Interviewer: The target is an Hpt domain-containing protein from Calditrichota: MHDTIIDQQELMERIGGDMELLEELLELFEEDYPELLASIQHAIEIQDGESLKRSAHTLKGAVGNFAALKAHALAFELEKKGEAGDFSDASTLLTQLESAIHEFKDALKALAPSV

The starting nanobody, numbered sequentially rather than by an antibody scheme, is: QVQLVESGGGLVQAGGSLRLSCAASGFTFSRARMAWYRQAPGKEREWVAAIRSSGSRTRYADSVKGRFTISRDNAKNTVYLQMNSLKPEDTAVYYCNVLTMSEDGQYQQYWGQGTQVTVSA

Co-folded model of the target and the binder:
């Protein structure tokens, strides 16, 4: 299990040290992630494994752009549950994922105060 | 494959206006952040304006604020840059830029080939 909020070395490699790009990526993520979280929540509510898998997969990639290892691992757990049709603990994982997303966003703002 | 094709550049006198267009294909335009950059001879490419995927928020570089307007038409897969009160300092190649998310969640950046804007004194 990854407790690392952001791997800063990996993040800088991904963005090539371009802090302007990081700001643009974070803005785009802010627009995108609420719908992805809502899709995951809905898939859990109606127990739709395929929708859970797809939405979690997309959110996993989205947080991965920031090397957000903790959020990435939580999204991966939800993706695996969707693949298996296993909804046990899915709501708890989603709550943890929401918290991890707030944690890494706060960490990014600390790295790039102009964000 | 992603394609961005700019048009509308040309020669204009200072104080004049031009409207740039960027026709886009090969990605989900309605979910993409579109932007304009420019590059003057001998200078680094600089950001000019950006518009969010929904069109709800626009941002501008200080040097163009109040003179340029970015807009998008999602039905036509096109982004525009209306350039008013043009100055010789606006002379540059203008590039359309997209930042979009794939189905796997990966953010990807693509560039057009550019259109020349020349503003004479």
């Amino acid at each position: 299990m990854h407790d690392t909020i952001i791997d800063q070395q990996e993040l800088m490699e991904r963005i090539g040290g371009d802090m302007e790009l990081l700001e643009e990526l974070l803005e785009l993520f802010e627009e995108d992630y609420p719908e992805l979280l809502a899709s995951i929540q809905h898939a859990i509510e109606i127990q739709d494994g395929e929708s859970l898998k797809r939405s979690a997969h997309t959110l996993k990639g989205a947080v991965g752009n920031f090397a957000a290892l903790k959020a990435h691992a939580l999204a991966f757990e939800l993706e695996k549950k969707g693949e298996a049709g296993d909804f046990s603990d899915a709501s708890t994982l989603l709550t943890q994922l929401e918290s991890a997303i707030h944690e890494f966003k706060d960490a990014l703002k600390a790295l790039a105060p102009s964000v | 494959q992603v394609q961005l094709v700019e048009s509308g550049g040309g020669l204009v006198q200072a104080g004049g206006s031009l409207r740039l267009s960027c026709a886009a294909s090969g990605f989900t335009f309605s979910r993409a952040r579109m932007a304009w950059y420019r590059q003057a001879p001998g200078k680094e490419r600089e950001w000019v304006a950006a518009i969010r995927s929904s069109g709800s928020r626009t941002r501008y570089a200080d040097s163009v604020k109040g003179r340029f307007t970015i807009s998008r038409d999602n039905a036509k897969n096109t982004v525009y840059l209306q350039m008013n009160s043009l100055k010789p300092e606006d002379t540059a190649v203008y590039y359309c830029n997209v930042l979009t998310m794939s189905e796997d969640g990966q953010y990807q950046q693509y560039w057009g080939q550019g259109t020349q804007v020349t503003v004479s004194a």

Designer: All structures and binding effects here are model predictions, and experiments might show otherwise.

Interviewer: The first candidate changes the binder's G to F at position 105, in CDR3.

Designer: The glycine's backbone hydrogen-bonds to target A62 and N65. The candidate is predicted to bind far worse and is dropped. No reliable pose emerges, perhaps because a ring cannot fit where the backbone lies so close to the target.

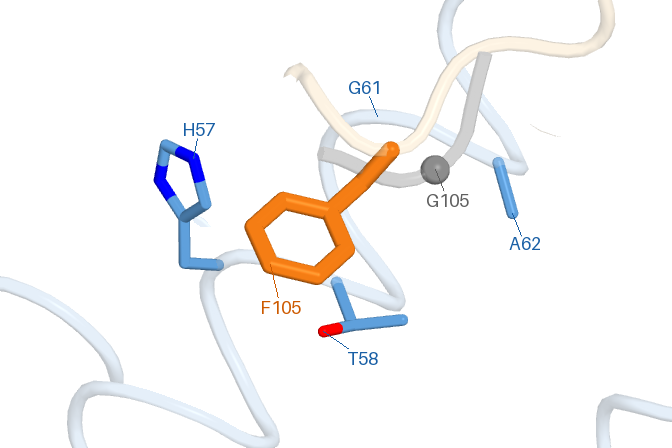
G to F at position 105 near target H57, T58, G61 and A62, with old side chains gray, new ones orange and target residues blue. Dashes in these pictures mark polar contacts in a single prediction; some don't hold up in repeat predictions, and the text doesn't count them.

Interviewer: What about R to I at position 52, S to G at 56 and R to I at 57, all in CDR2, plus Q to L at 106 in CDR3?

Designer: R52 forms a salt bridge with target E31, Q106 grazes target G61 and N65, and the other two have no stable contacts. The modelled interface improves, making this the baseline. I52 brushes target E27, L28 and E31, L106 rests against G61, and binder R33 gains contact with L28. Added nonpolar contact may help, but no single mutation can take the credit.

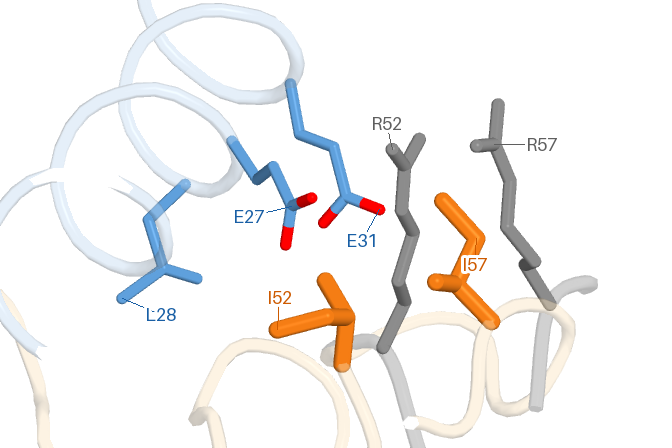
R to I at positions 52 and 57, with target E27, L28 and E31.

Interviewer: And Y to F at position 107, in CDR3?

Designer: The tyrosine lies against target L25, L28 and N65, hydrogen-bonding to D32, N65 and the F29 backbone. Predicted binding is essentially unchanged, so tyrosine stays. Phenylalanine loses the bonds to D32 and F29 but adds packing with target F29 and F66, suggesting the ring matters more than its hydroxyl.

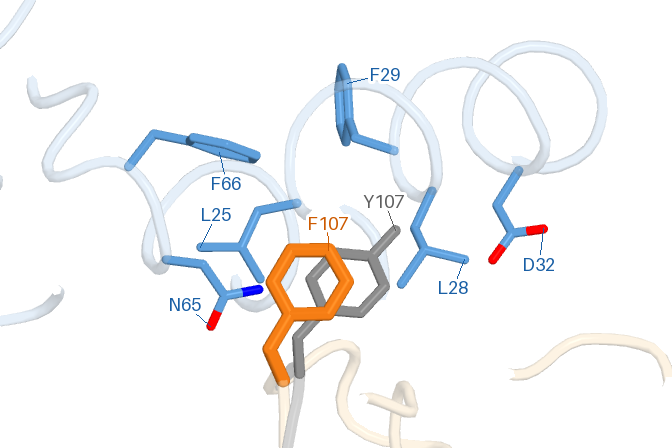
Y to F at position 107, among target L25, L28, F29, D32, N65 and F66.

Interviewer: What does L to F at position 99 do?

Designer: This CDR3 leucine meets target L21, L25 and L28. The mutation is expected to reduce affinity and is discarded. The ring misses L28, and binder W47 loses its hydrogen bond to target E24, so the bulk may disturb the surrounding fit.

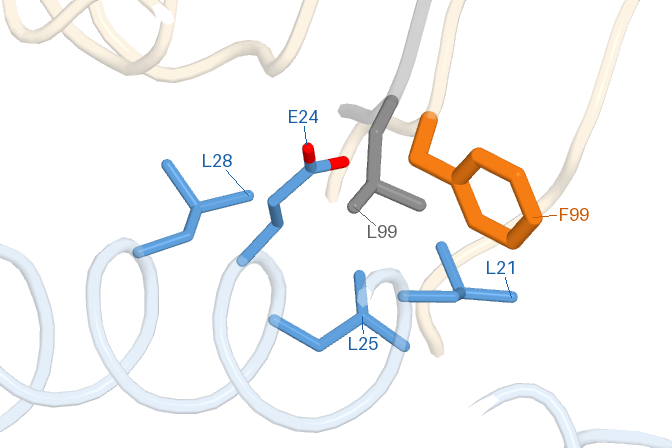
L to F at position 99, with target L21, E24, L25 and L28.

Interviewer: How about E to P at position 103?

Designer: This CDR3 glutamate hydrogen-bonds to target T58 through its backbone. The predicted effect is neutral, and the baseline stands. Proline keeps that bond, so the acidic side chain seems dispensable.

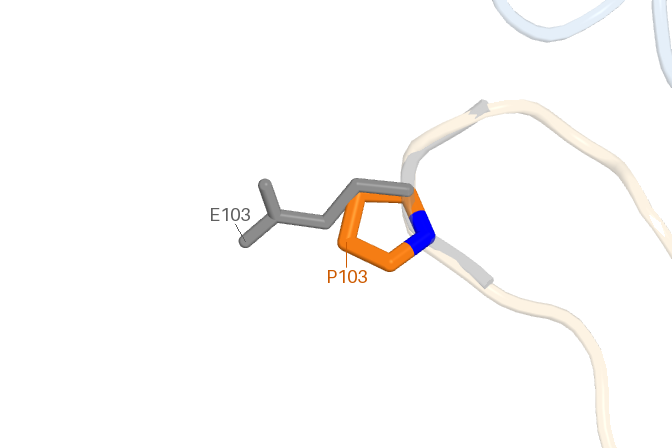
E to P at position 103, with no target residue close enough to draw.

Interviewer: Take R to H at position 59, in CDR2, with Q to I at 109, in CDR3.

Designer: R59 pairs with target E27, while Q109 only skims target L21. The modelled interface deteriorates, so neither is kept. H59 merely brushes target E23 and E27, I109 has no stable partner, and binder R33 leaves L28. Losing a salt bridge on this acidic surface is a plausible cause, though it isn't isolated.

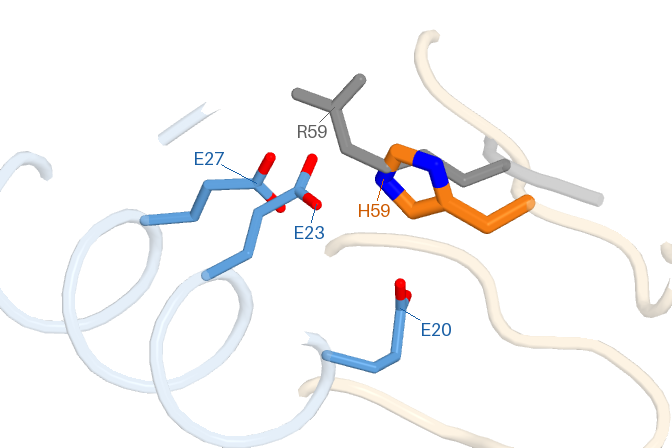
R to H at position 59, near target E20, E23 and E27.

Interviewer: And S to T at position 53?

Designer: The CDR2 serine hydrogen-bonds to target E31. The candidate is predicted to bind about as well and isn't adopted. Threonine trades the bond for packing against E31, apparently an even exchange.

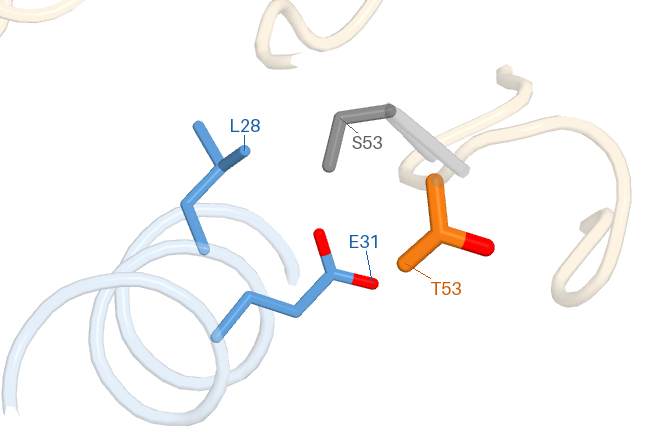
S to T at position 53, beside target L28 and E31.

Interviewer: What happens with D to Q at position 104?

Designer: This CDR3 aspartate touches target H57 and hydrogen-bonds to it. The modelled interface holds level, and aspartate remains. Glutamine keeps only the packing, so the bond probably adds little.

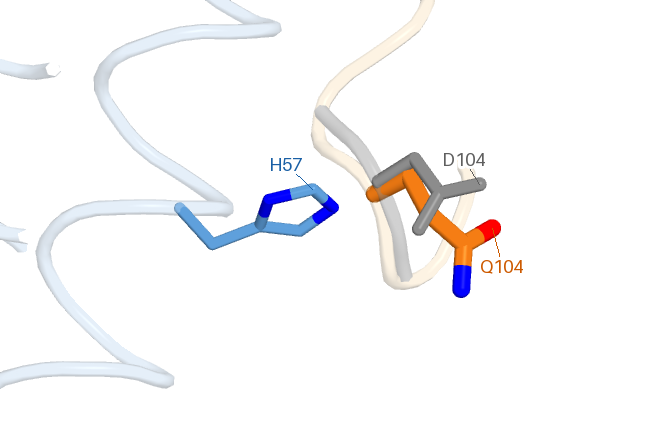
D to Q at position 104, beside target H57.

Interviewer: Consider R to S at position 59, L to K at 99, D to G at 104 and G to D at 105.

Designer: The old residues engage target E27, the three leucines, H57, and A62 with N65, respectively. The predicted effect is strongly negative, and the set is rejected. Without a dependable pose, I can only suspect the charge placed among leucines, crowding at 105 or the removed salt bridge.

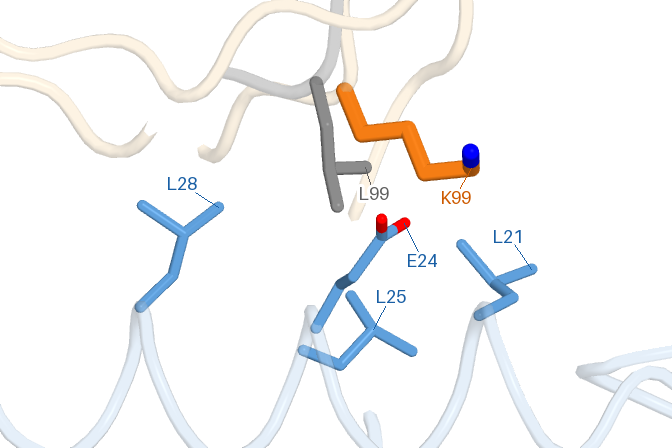
L to K at position 99, overlaid on the earlier design's pose, with target L21, E24, L25 and L28.

Interviewer: What about S to G at position 53 with G to K at 55?

Designer: S53 has its bond to target E31, and G55 has no lasting contact. This pair is expected to enhance affinity and enters the baseline. Both new residues only graze the target, but binder R31 gains a salt bridge with target E31, and I52 settles against L28. The CDR2 loop may sit better, and lysine suits the acidic surroundings, though their shares are unknown.

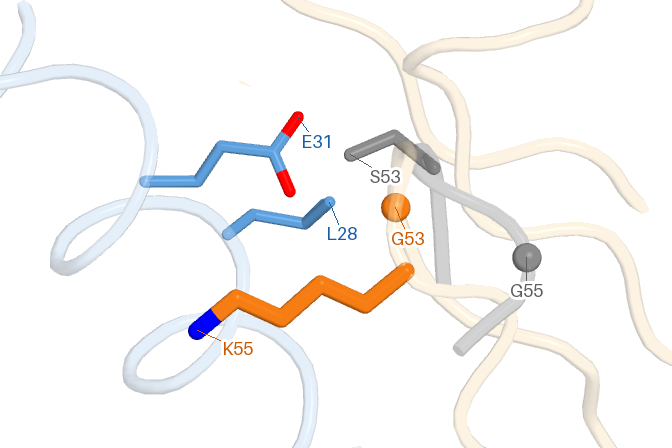
S to G at position 53 and G to K at 55, with target L28 and E31.

Interviewer: From there, G to H at position 53 with L to F at 99?

Designer: G53 lightly touches target L28 and E31, and L99 meets the three leucines. The modelled interface deteriorates sharply, so both are dropped. H53 hydrogen-bonds to E31, but binder R31 loses its bridge there. F99 again misses L28 while W47 loses its bond to E24. The phenylalanine probably contributes, and histidine may compete with R31.

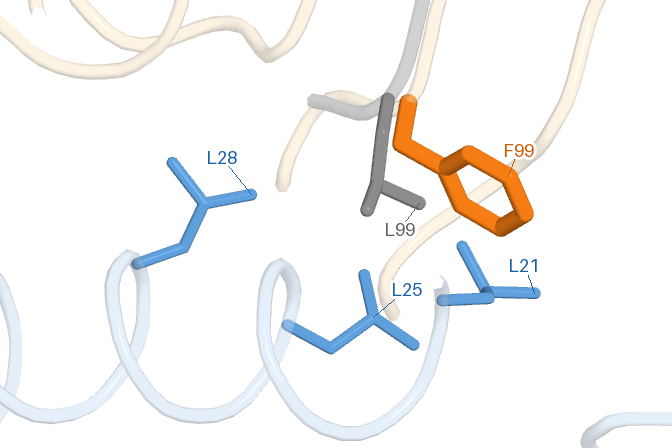
L to F at position 99, with target L21, L25 and L28.

Interviewer: And L to I at position 106?

Designer: The leucine rests on target G61. Expected affinity hardly moves, so leucine stays. Isoleucine only skims target N65, suggesting the G61 contact is minor.

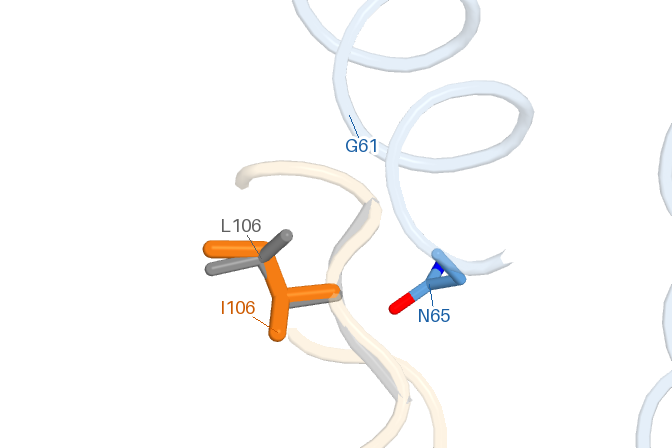
L to I at position 106, near target G61 and N65.

Interviewer: How does L to V at position 99 fare?

Designer: The leucine still spans target L21, L25 and L28. The candidate is predicted to bind better and becomes the baseline. Valine retains only L25, but binder W47 and A50 now press against target E24, and framework Y37 hydrogen-bonds to target D18. A smaller side chain may let that face come closer, consistent with phenylalanine's showing.

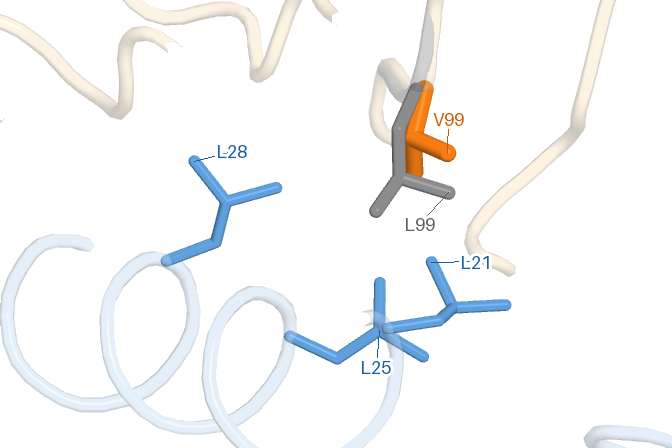
L to V at position 99, with target L21, L25 and L28.

Interviewer: What about R to E at position 33, in CDR1, with G to M at 105?

Designer: R33 contacts target L28 and forms a salt bridge with E24, while G105 bonds to A62 and N65. The predicted effect is heavily negative, and neither is retained. E33 puts like charge beside E24. M105 touches target D32, T58 and A62 but loses the backbone bond to A62, and binder R31 loses bridges to E31 and E35. Repulsion and crowding could both contribute.

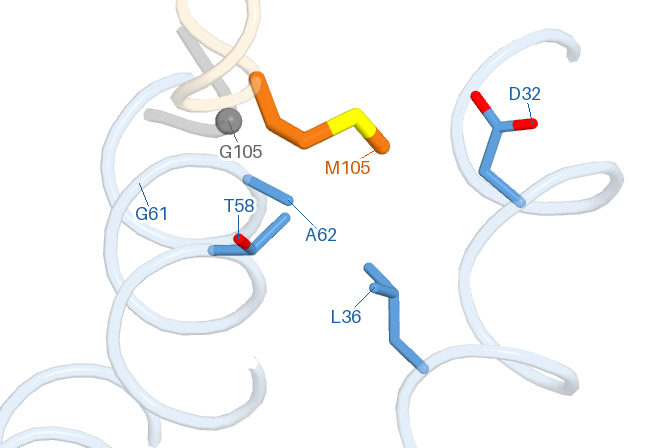
G to M at position 105, with target D32, L36, T58, G61 and A62.

Interviewer: And S to T at position 54?

Designer: This CDR2 serine bonds to target E31 through backbone and side chain. Predicted binding is similar, leaving the baseline alone. Threonine preserves both bonds, and a new one from binder K55 to E31 may offset R31 losing its bridge there.

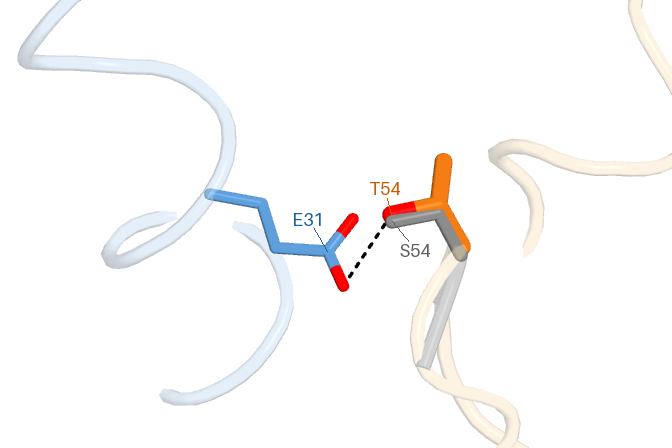
S to T at position 54, beside target E31.

Interviewer: What does A to N at position 50 do?

Designer: The CDR2 alanine sits against target E24. The mutation is expected to reduce affinity greatly and is rejected. Asparagine hydrogen-bonds to E24, but binder W47 loses its hold on E24, and Y37 its bond to D18. The larger residue probably pushes the framework away.

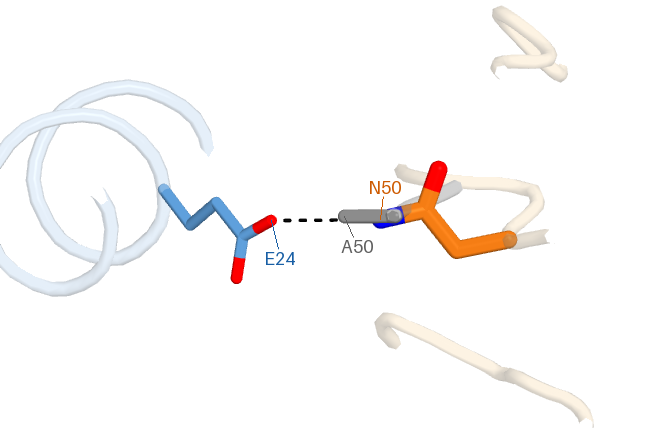
A to N at position 50, beside target E24.

Interviewer: Take A to P at position 32, in CDR1, with I to S at 52.

Designer: A32 grazes target L28, and I52 lies across E24, E27 and L28. The candidate is predicted to bind much worse and is set aside. P32 has no stable contact, S52 just brushes target E31, and binder R31 loses bridges to E31 and D32. Lost packing or a proline-distorted loop could be responsible.

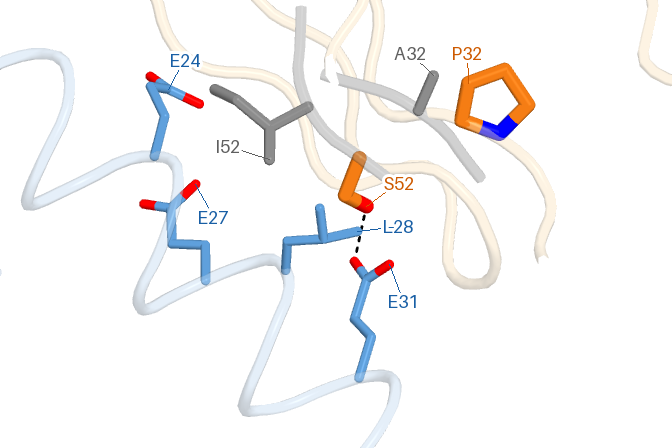
I to S at position 52 and A to P at 32, with target E24, E27, L28 and E31.

Interviewer: How about A to F at position 32 with G to V at 105?

Designer: Again, A32 skims target L28 and G105 bonds to A62 and N65. The modelled interface deteriorates severely, so the baseline holds. F32 still only skims L28, V105 loses both bonds, and binder M101 leaves target D32. Although F32 may contribute, every candidate replacing G105 fares badly, suggesting there is little room there.

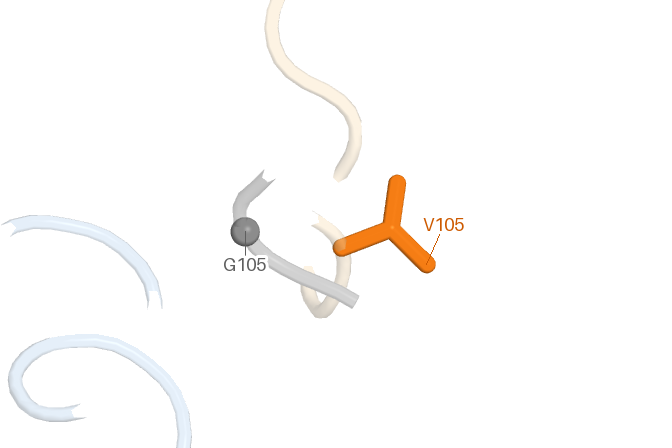
G to V at position 105, with the old binder overlaid on the new pose and no target residue close enough to draw.

Interviewer: And I to Q at position 52?

Designer: The isoleucine covers target E24, E27 and L28. The predicted effect is very negative, and isoleucine stays. Glutamine only grazes E27 and E31, and binder R31 loses bridges to E31 and D32. As with serine, a polar side chain seems unable to replace the nonpolar packing.

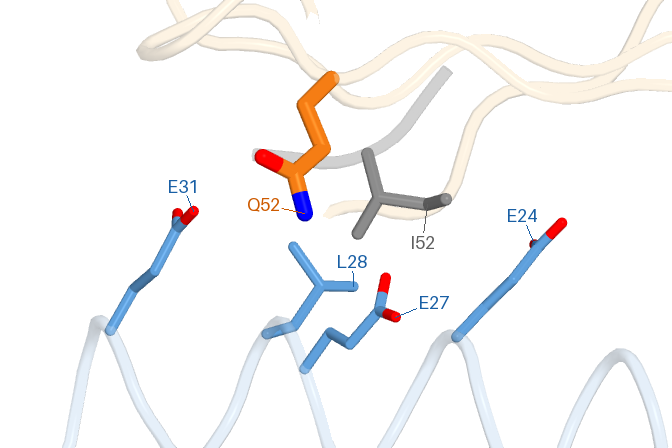
I to Q at position 52, with target E24, E27, L28 and E31.

Interviewer: Which design comes out best overall?

Designer: The one carrying I52, G53, K55, G56, I57, V99 and L106, which is predicted to bind far better than the start: QVQLVESGGGLVQAGGSLRLSCAASGFTFSRARMAWYRQAPGKEREWVAAIIGSKGITRYADSVKGRFTISRDNAKNTVYLQMNSLKPEDTAVYYCNVVTMSEDGLYQQYWGQGTQVTVSA

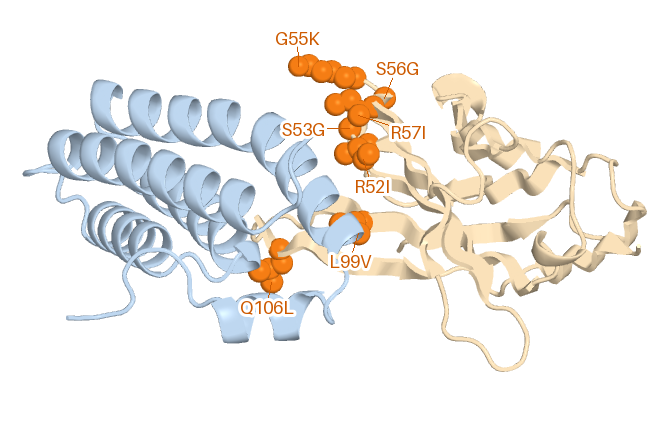
The final complex, with the target pale blue, the binder pale orange and side chains differing from the start as orange spheres.

Interviewer: So what does this target want from a binder?

Designer: The predictions favor nonpolar packing on target L25 and L28, ringed by positive charge. That means isoleucine at binder position 52, compact valine at 99 and an aromatic ring at 107. Arginines at 31, 33 and 59 meet the target's acidic residues, including E23, E24, E31, D32 and E35. Glycine at 105 keeps the backbone against target A62 and N65, and alanine at 50 seems to let framework Y37 and W47 reach D18 and E24. Positions 54, 103, 104 and 106 tolerate the substitutions tried alone. The predictions argue against bulk at 50, 99 or 105, polar residues at 52 and, less certainly, giving up the arginines at 33 and 59.